Reading a minibinder interface on Vibrio adenylate kinase

The surface covered on this target, adenylate kinase from Vibrio, is a patchwork of helices and loops, with a hydrophobic middle and charged edges. The binder is a helical miniprotein of 67 residues. Everything said here about binding, structures and outcomes alike, comes from computational prediction rather than measurement.

Target sequence: MARTDDVGKETMKKVVFVSGVHGSGKGTLCHALNNLLGINSYSASSLIKSNSDYIEDSKFIDSADKNQAALILGLSKLTDDKLLLDGHFCLLNKSKEIVKLDYSVFDAMELSLVVYVECEPVELSRRLMTRDGADFSVDLLRSFQNTEYEHAHSFCLDRNIPLVKFHSGIDETSNIVDEIENL

Starting binder: MSYYTNEELKKEYESMSEEEKQKLYKAIRDALRARDLSLLTVKQLAMKIFLSSYFRDRGINFRSKLQ

Here is the predicted structure of the unmutated complex.
């Protein structure tokens, strides 16, 4: 790495976290942004999978979730100056309870912007049935999406990170281009 | 289950001498400069992740410690 003294100290990749419920349209948005702006996108789940063997082979588990450590390790290897990272602020467990991810998971990512992809709950239900054969109630999906947005919004407010909502199927990708380009 | 808890990491960090802290910061800085946090031990990686929240909670810029 050339010229590391000044750049290494202040070289921070600009991470745009694209969040939303599975099936909300995050991948479609990331693809559209790549076409318009040339910004590469990465999946948090893919980065975790690609880096999990290092963590497991070391026979250590830390207070950071193994997945969090694998994600941070994978993110550190990316050379992009600005990138999209798709992921979640909440999960559904097997009992279909909404689990909020701890904010410490996100602090280590050093996020520059959060884009929350929202999808109308009836349409989200239809997409999940069509793609995955998953039958979630509209009320559950509404609650999950609202809870996840509020969790992300509270994180962003407390940390002074900009948050932009993108309504899948309604908003045009161009609506958020300026926020991303101006990072 | 073998893992480092946030309470253990906090206790360890707060008991470090300034010399020990500077060695930790140097290791983290060098790994970030190399764009490869696998250069850290797993414990150092866990500590780096913990410190991101620890300093943020206290209004301290973690990157300023790595200068």
């Amino acid at each position: 790495m050339a010229r590391t003294d000044d750049v290494g100290k202040e070289t921070m990749k600009k991470v745009v976290f694209v969040s939303g419920v599975h099936g909300s349209g995050k991948g479609t948005l990331c693809h559209a942004l790549n076409n318009l702006l040339g910004i590469n996108s990465y999946s948090a789940s893919s980065l975790i999978k690609s880096n999990s063997d290092y963590i497991e082979d070391s026979k250590f588990i830390d207070s950071a979730d193994k997945n969090q450590a694998a994600l941070i390790l994978g993110l550190s290897k990316l050379t992009d100056d600005k990138l999209l990272l798709d992921g979640h602020f909440c999960l559904l467990n097997k009992s279909k309870e909404i689990v909020k991810l701890d904010y410490s998971v996100f602090d280590a990512m050093e996020l520059s912007l959060v884009v929350y992809v929202e999808c109308e709950p009836v349409e989200l239900s239809r997409r999940l049935m069509t793609r995955d054969g998953a039958d979630f109630s509209v009320d559950l999906l509404r609650s999950f999406q609202n809870t996840e947005y509020e969790h992300a919004h509270s994180f962003c407010l407390d940390r002074n990170i900009p948050l932009v909502k993108f309504h899948s199927g309604i908003d045009e990708t161009s609506n958020i281009v300026d926020e991303i380009e101006n990072l | 289950m073998s893992y480092y808890t946030n309470e253990e990491l906090k206790k360890e960090y707060e008991s470090m001498s300034e010399e020990e802290k500077q060695k930790l910061y140097k290791a983290i800085r060098d790994a970030l400069r190399a764009r490869d946090l696998s250069l850290l031990t797993v414990k150092q990686l866990a500590m780096k992740i913990f410190l991101s929240s620890y300093f943020r909670d206290r209004g301290i810029n973690f990157r300023s410690k790595l200068q």

At the outset, the binder's third helix rests on the target's Phe60, Ile72 and Asp107, while the loop before it meets target Tyr54, Ser76 and Thr79. Each candidate carries substitutions in the binder and is compared with the parent, the best design so far.

Q: Binder loop residue Arg35 lies against target Thr79, close to Lys13. Would ordering p.Arg35His give me a better predicted binder than I have now?

A: Yes, a better one, and it becomes the parent. His35 keeps the Thr79 contact without placing a positive charge near Lys13. Histidine is mostly neutral, so relief of repulsion probably explains the gain.

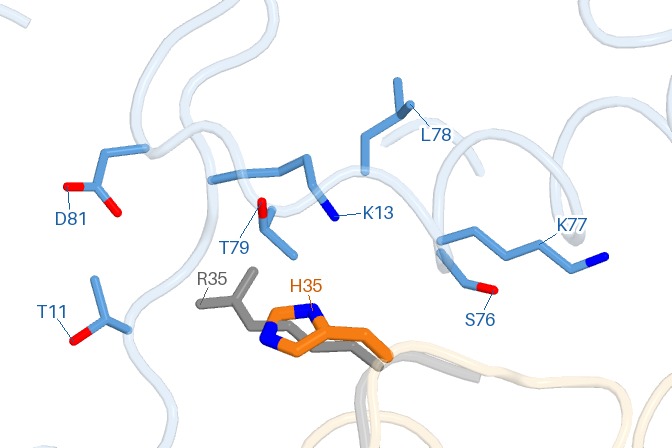
The p.Arg35His site near target Lys13 and Thr79, with the old side chain gray, the new one orange and target residues blue. Dashes in these pictures mark polar contacts in a single prediction; only those that persist from model to model count as bonds in the text.

Q: Binder His35 touches target Thr79, neighboring loop residue Leu37 hydrogen-bonds through its backbone to Ser76, Val42 in helix 3 meets Ser58 and Phe60, and Leu66 has no regular partner. Do p.His35Leu, p.Leu37Thr, p.Val42Ile and p.Leu66Arg improve predicted binding, or are they a liability?

A: They are a large liability. No reliable placement emerges, so contacts cannot identify the cause.

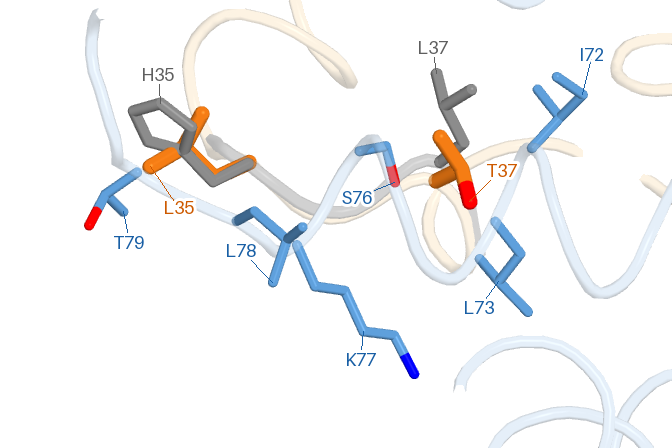
Substitutions p.His35Leu and p.Leu37Thr near target Ser76 and Thr79, overlaid on the parent's pose.

Q: Binder Tyr3, in the opening loop, touches target Phe60, His35 touches Thr79, Ser52 in helix 3 meets Asp107 and Ala108, and Tyr25 has no lasting contact. Would a candidate with p.Tyr3Lys, p.Tyr25Met, p.His35Gly and p.Ser52Thr be preferred over the parent?

A: No, the parent is predicted to bind far better. Thr52 keeps its partners and Met25 has none, but Lys3 only grazes target Lys59, and Gly35 only brushes Ser76 and Lys77. Losing two rings that covered target surface may be the cost.

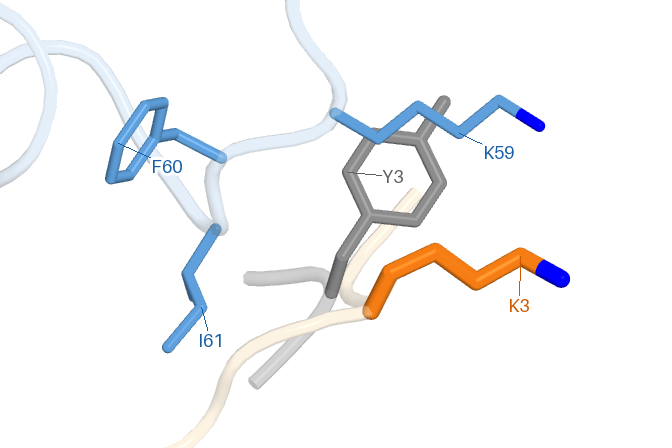
The p.Tyr3Lys site beside target Lys59, Phe60 and Ile61.

Q: Binder Ser2 grazes target Ile61 and Asp62, Tyr4 touches Phe60, Leu37 holds Ser76, and Arg63 in helix 4 meets Met12 and forms a salt bridge with Glu110. Real talk, are p.Ser2Lys, p.Tyr4Met, p.Leu37Asp and p.Arg63Tyr bad news?

A: Yes, predicted binding suffers. Lys2 makes only glancing contact, Met4 still meets Phe60, and Asp37 keeps the backbone bond to Ser76. Tyr63 rests on Gly8 and Glu110 but cannot form the salt bridge, a plausible contributor to the decline.

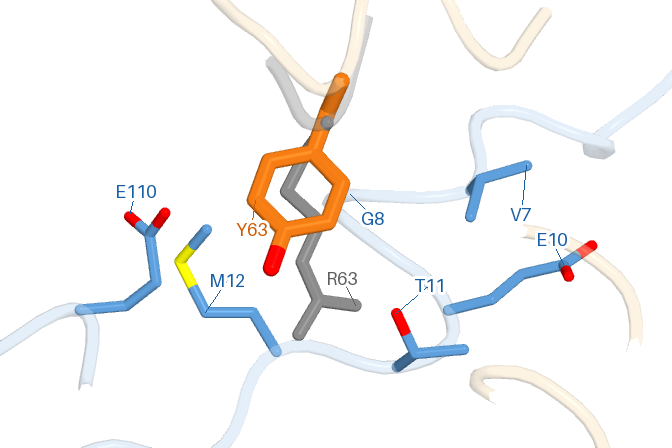
The p.Arg63Tyr site among target Gly8, Met12 and Glu110.

Q: Binder Arg33 in helix 2 forms a salt bridge with target Glu10, Val42 meets Ser58 and Phe60, and both terminal residues lack steady partners. Is predicted binding preserved with p.Met1Gln, p.Arg33Met, p.Val42Ile and p.Gln67Asn?

A: Preserved and improved, so all four carry forward. Met33 trades the salt bridge for packing against Val7 and Thr11, and the larger Ile42 also reaches Tyr54 and Ile61. The termini contribute little contact, while binder Tyr4 gains a backbone hydrogen bond to Phe60. Better hydrophobic coverage is a likely reason, though Ile42 also appeared in an earlier losing combination.

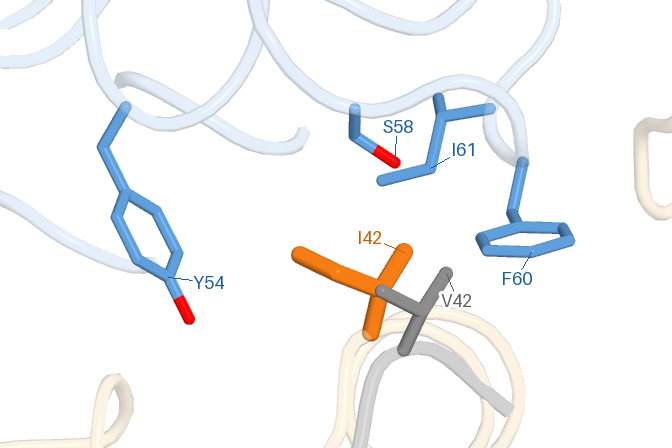
The p.Val42Ile site among target Tyr54, Ser58, Phe60 and Ile61.

Q: Binder Ile42 sits against the target's Phe60 patch, Lys48 grazes Ala108, Arg56 lies against the like-charged Arg159, and Arg63 bonds to Gly8, Thr11 and Glu110. Should a candidate with p.Ile42Leu, p.Lys48Gln, p.Arg56Gln and p.Arg63Asp be considered a downgrade?

A: Yes, a steep predicted downgrade, with no dependable pose. The candidate sheds three positive charges and introduces an acid at a position facing Glu110, which could repel it.

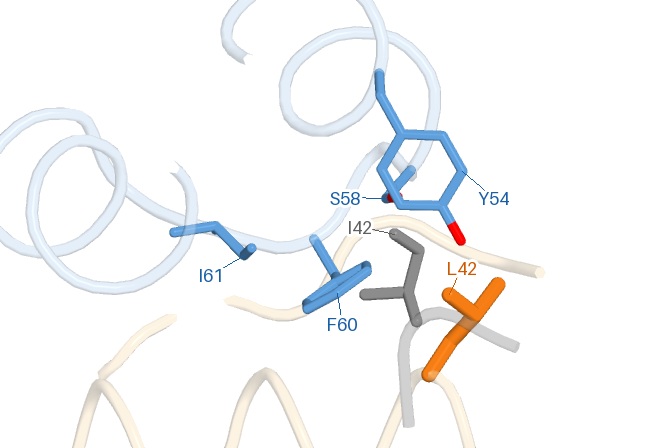
The p.Ile42Leu site near target Tyr54, Phe60 and Ile61.

Q: Binder Ser53 in helix 3 hydrogen-bonds to target Asp107. Would ordering p.Ser53Thr give me a better predicted binder?

A: No, an equivalent one, and the parent stays. Threonine retains the hydroxyl and its bond to Asp107, and also touches Ser104. Elsewhere binder Tyr4 loses its hold on Phe60, which may offset any benefit.

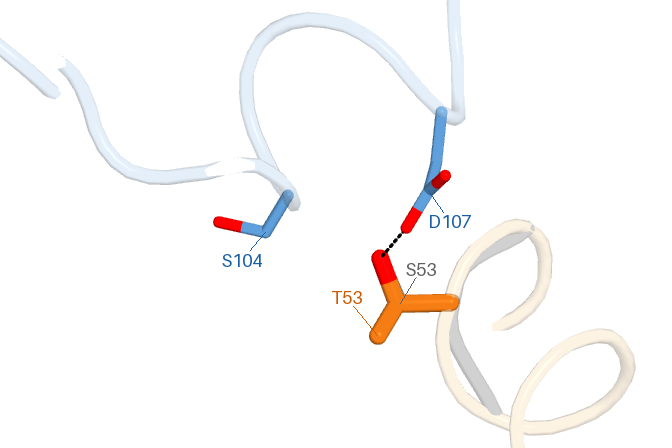
The p.Ser53Thr site beside target Ser104 and Asp107.

Q: Binder Tyr4 bonds to target Phe60, Leu37 to Ser76, Ser53 to Asp107, and Arg63 to Gly8, Thr11 and Glu110. Do p.Tyr4Gln, p.Leu37Arg, p.Ser53Lys and p.Arg63Lys improve predicted binding, or are they a liability?

A: They are a severe liability, and the complex cannot be modelled with confidence. Long charged side chains may fit poorly at 37 and 53, and lysine offers fewer hydrogen-bonding options than arginine, but these effects cannot be separated.

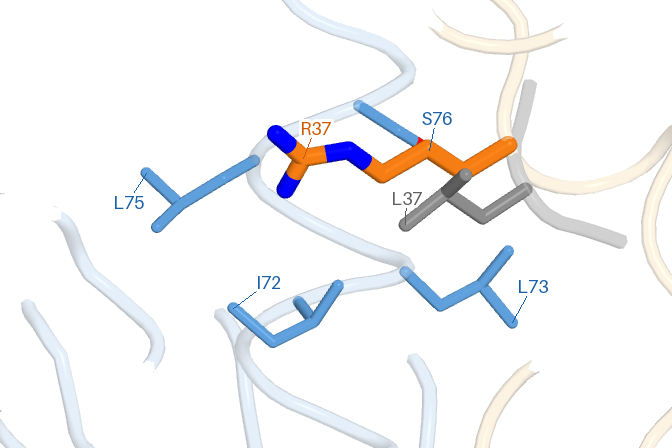
The p.Leu37Arg site near target Ile72, Leu73 and Ser76.

Q: Binder Tyr4 holds target Phe60, Arg29 in helix 2 touches Val7, loop residue Ser38 meets Tyr54, and Ile49 in helix 3 nestles against Gln68, Ala69 and Ile72. Would a candidate with p.Tyr4Ile, p.Arg29Phe, p.Ser38Ile and p.Ile49Met be preferred?

A: No, the parent is predicted to bind much better. No trustworthy pose explains why, although all four new side chains are hydrophobic, so greasiness alone seems insufficient.

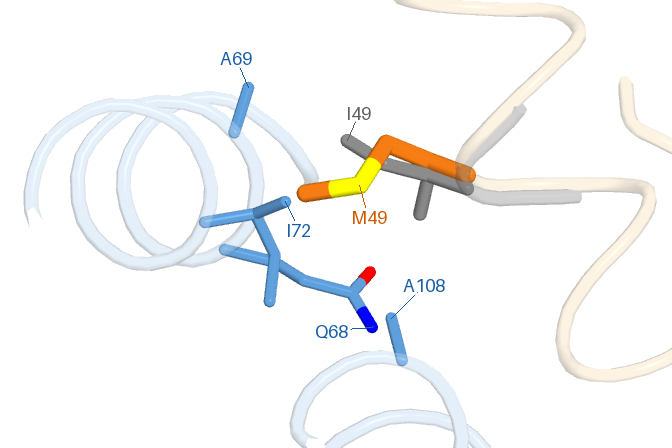
Substitution p.Ile49Met near target Gln68, Ala69 and Ile72, overlaid on the parent's pose.

Q: Binder Ser2 skims target Lys59 and Phe60, Arg56 lies against Arg159, and Leu66 and Asn67 at the far end brush the region of Val7 and Gly8. Real talk, are p.Ser2Glu, p.Arg56Gln, p.Leu66Tyr and p.Asn67Asp bad news?

A: No, the prediction is neutral news, and the parent stays. Glu2 grazes Lys59, Gln56 meets Asp107 and Arg159 without repulsion, Tyr66 hydrogen-bonds to Glu110, and Asp67 to Thr11. Binder Lys48 also pairs with Glu110. However, binder Arg29 and Met33 leave Val7, so gains and losses may cancel.

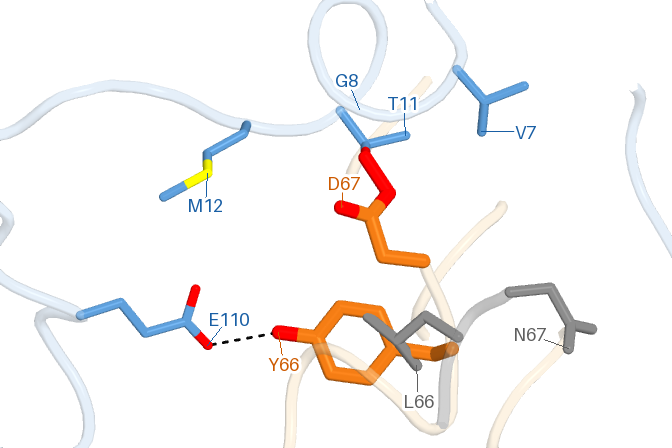
Substitutions p.Asn67Asp and p.Leu66Tyr near target Thr11 and Glu110, with the parent overlaid on the new pose.

Q: Binder Tyr3 covers target Phe60, Ile61 and Asp62, Arg29 touches Val7, His35 touches Thr79, and loop residue Leu39 has no regular partner. Is predicted binding preserved with p.Tyr3Lys, p.Arg29Lys, p.His35Gly and p.Leu39Thr?

A: No, it is greatly reduced. Lys29 keeps Val7 and Thr39 remains unengaged, but Lys3 loses Phe60 and Gly35 loses Thr79. The same pair featured in an earlier large drop, making both suspects.

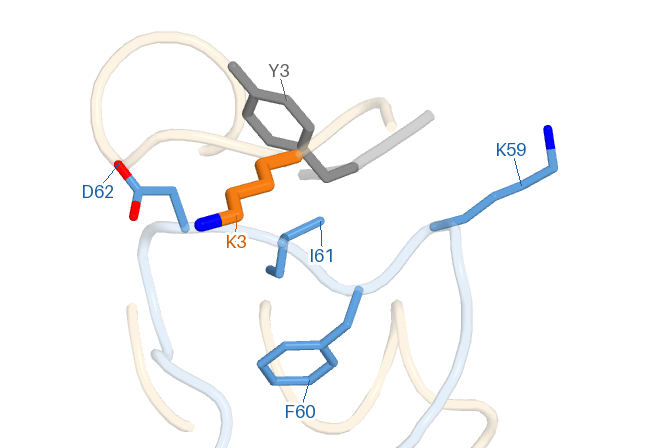
The p.Tyr3Lys site near target Phe60, Ile61 and Asp62.

Q: Binder Tyr3 covers target Phe60, Ile61 and Asp62, and Arg29 touches Val7. In helix 3, Leu45 grazes Ile55 and Ala69, and Ser52 meets Asp107 and Ala108. Should a candidate with p.Tyr3Phe, p.Arg29Ser, p.Leu45Phe and p.Ser52Phe be considered a downgrade?

A: Yes, a large predicted downgrade. Phe3 adds a backbone bond to Lys59, Ser29 keeps Val7, Phe45 reaches Ile55, Ile61, Ala69, Ile72 and Leu73, and Phe52 extends to Glu110. These richer contacts do not explain the result, though binder Ile49 loses Gln68, perhaps because bulky rings displace the helix.

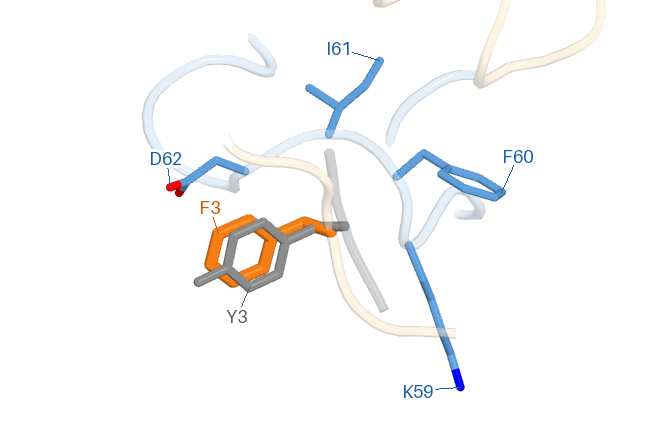
The p.Tyr3Phe site beside target Lys59, Phe60, Ile61 and Asp62.

Q: Binder His35 touches target Thr79, adjacent Asp36 skims Leu73, Ser76 and Lys77, Ile42 occupies the Phe60 patch, and Asn67 brushes the target's first residues. Would ordering p.His35Thr, p.Asp36Tyr, p.Ile42Lys and p.Asn67Val give me a better predicted binder?

A: No, a far worse one, lacking any convincing pose. Putting lysine's charge against a largely hydrophobic patch is one possible cause.

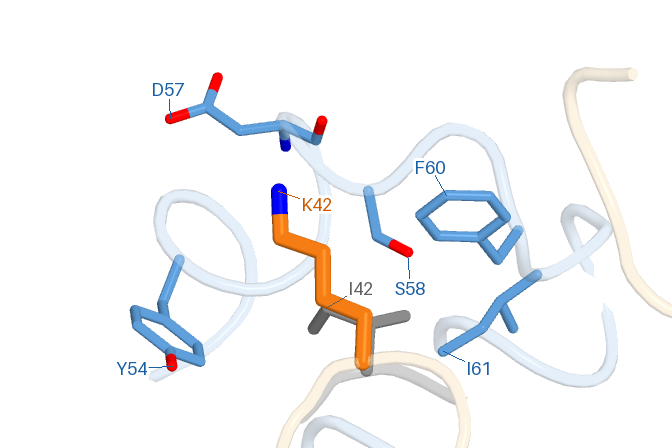
The p.Ile42Lys site among target Tyr54, Phe60 and Ile61.

Q: Binder Ser38 meets target Tyr54, Ser53 bonds to Asp107, Arg56 lies against Arg159, and Arg63 bonds to Gly8, Thr11 and Glu110. Do p.Ser38Ala, p.Ser53Gly, p.Arg56Gln and p.Arg63Val improve predicted binding, or are they a liability?

A: They are a major liability. Ala38 and Gly53 hardly reach their partners, and Val63 merely rests on Val7. Gln56, touching Asp107 and Arg159, was tolerated earlier, so the lost hydrogen bonds and salt bridge are likelier causes.

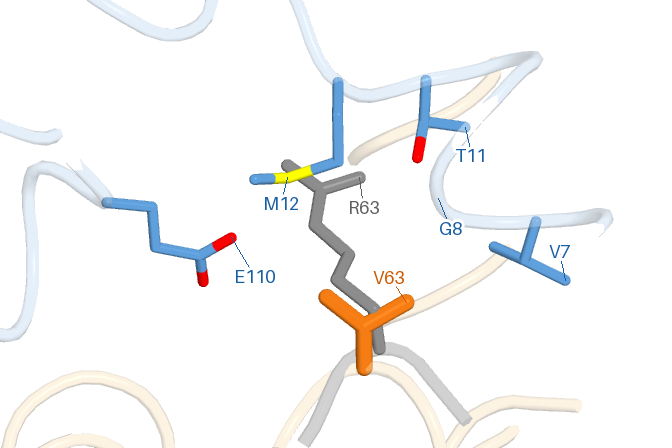
The p.Arg63Val site near target Val7, Thr11 and Glu110.

Q: Binder Arg29 touches target Val7. In helix 3, Ala46 has no steady partner, Lys48 grazes Ala108, and Ser53 bonds to Asp107. Would a candidate with p.Arg29Lys, p.Ala46Leu, p.Lys48Tyr and p.Ser53Thr be preferred?

A: Yes, it is predicted to bind better and becomes the parent. Lys29 keeps Val7, Leu46 reaches Phe60, Tyr48 rests on Ile72, and Thr53 adds Ser104 while still bonding to Asp107. Binder Arg56 and Asn61 now bond to Glu110, and the repulsion with Arg159 fades. Since Thr53 alone was neutral, the new hydrophobic packing is an attractive, unproven explanation.

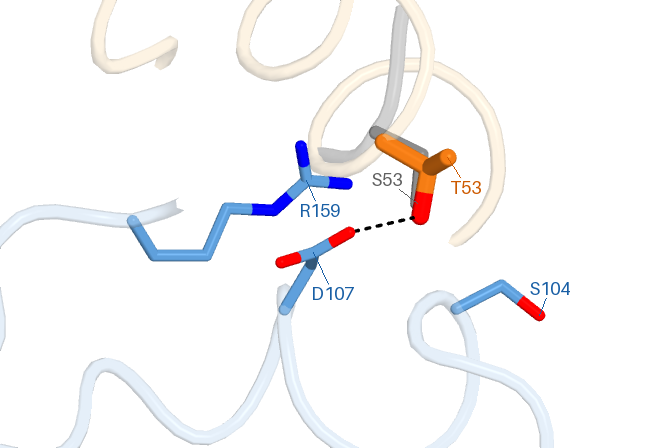
The p.Ser53Thr site near target Ser104, Asp107 and Arg159.

Q: Binder Gln1 skims target Phe60, Ser2 has no regular partner, His35 touches Thr79, and Asn67 brushes Asp6, Val7 and Gly8. Real talk, are p.Gln1Met, p.Ser2Lys, p.His35Gly and p.Asn67Gln bad news?

A: Yes, predicted binding suffers badly. Met1 rests on Lys59, Lys2 grazes it, and Gln67 grazes Asp6. Gly35 again loses Thr79, and glycine's flexibility may also loosen the loop, although it is never tested alone.

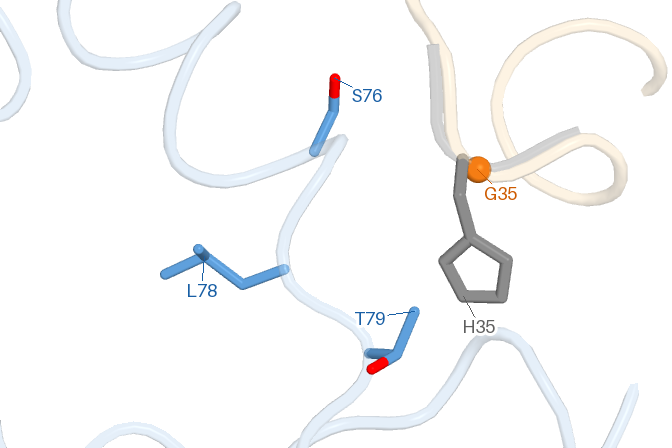
The p.His35Gly site beside target Ser76, Leu78 and Thr79.

Q: Binder Tyr3 grazes target Lys59 and Ile61, Lys29 touches Val7, Asp36 skims Leu73, Ser76 and Lys77, and Tyr48 rests on Ile72. Is predicted binding preserved with p.Tyr3Asp, p.Lys29Tyr, p.Asp36Phe and p.Tyr48Ala?

A: No, it is sharply reduced. The binder adopts a different pose, with Asp3 brushing Lys77, Phe36 brushing Gln68 and Asp107, Ala48 brushing Phe60, and Tyr29 unengaged. Removing the ring from Ile72 may contribute, but the shift obscures individual effects.

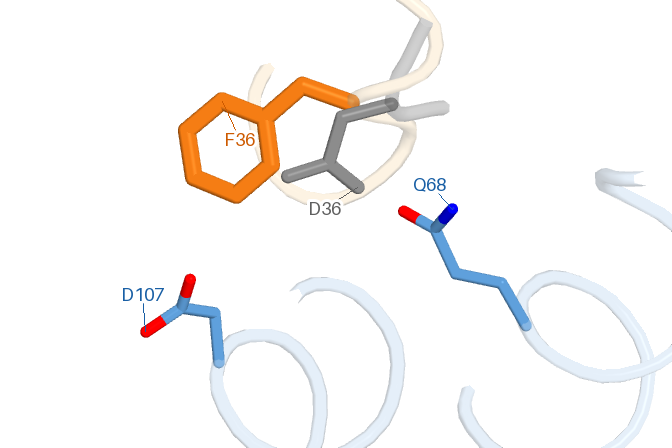
Substitution p.Asp36Phe near target Gln68 and Asp107, with the parent overlaid on the new pose.

The best design overall is the candidate that introduces Leu46 and Tyr48. It has a confidently modelled interface and is predicted to bind far better than the start, carrying p.Met1Gln, p.Arg29Lys, p.Arg33Met, p.Arg35His, p.Val42Ile, p.Ala46Leu, p.Lys48Tyr, p.Ser53Thr and p.Gln67Asn.

Final binder: QSYYTNEELKKEYESMSEEEKQKLYKAIKDALMAHDLSLLTIKQLLMYIFLSTYFRDRGINFRSKLN

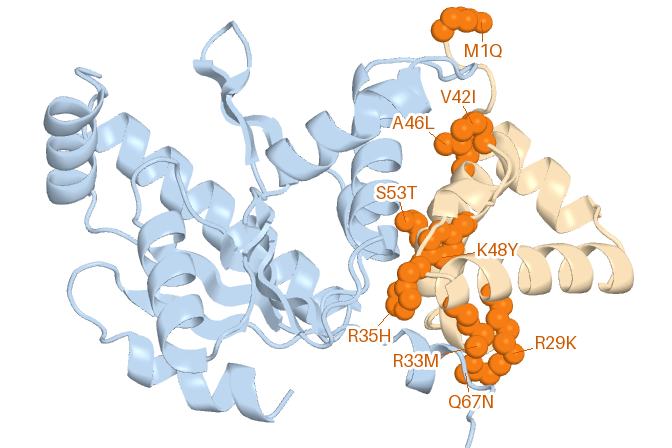
The whole final complex, with the target pale blue, the binder pale orange and side chains that differ from the start as orange spheres.

The predictions favor a hydrophobic center on binder helix 3, with Ile42 and Leu46 at the target's Ser58 and Phe60, and Tyr48 and Ile49 on Ile72. Binder Met33 adds packing on Val7 and Thr11. In the loop, they favor His35 against target Thr79, with the backbones of Leu37 and Ser38 bonding to Ser76 and Tyr54. At the charged edge, they favor a small residue at binder 52, a hydroxyl at 53 for target Asp107, and arginine at 63 for Glu110, supported by Arg56 and Asn61, while binder Asp57 pairs with target Arg159.

They disfavor positive charge near target Lys13, the only improvement traced to a single substitution. On evidence from combinations, they also argue against replacing binder His35 or Arg63, placing a charge at 42, or crowding 45 and 52 with aromatic rings.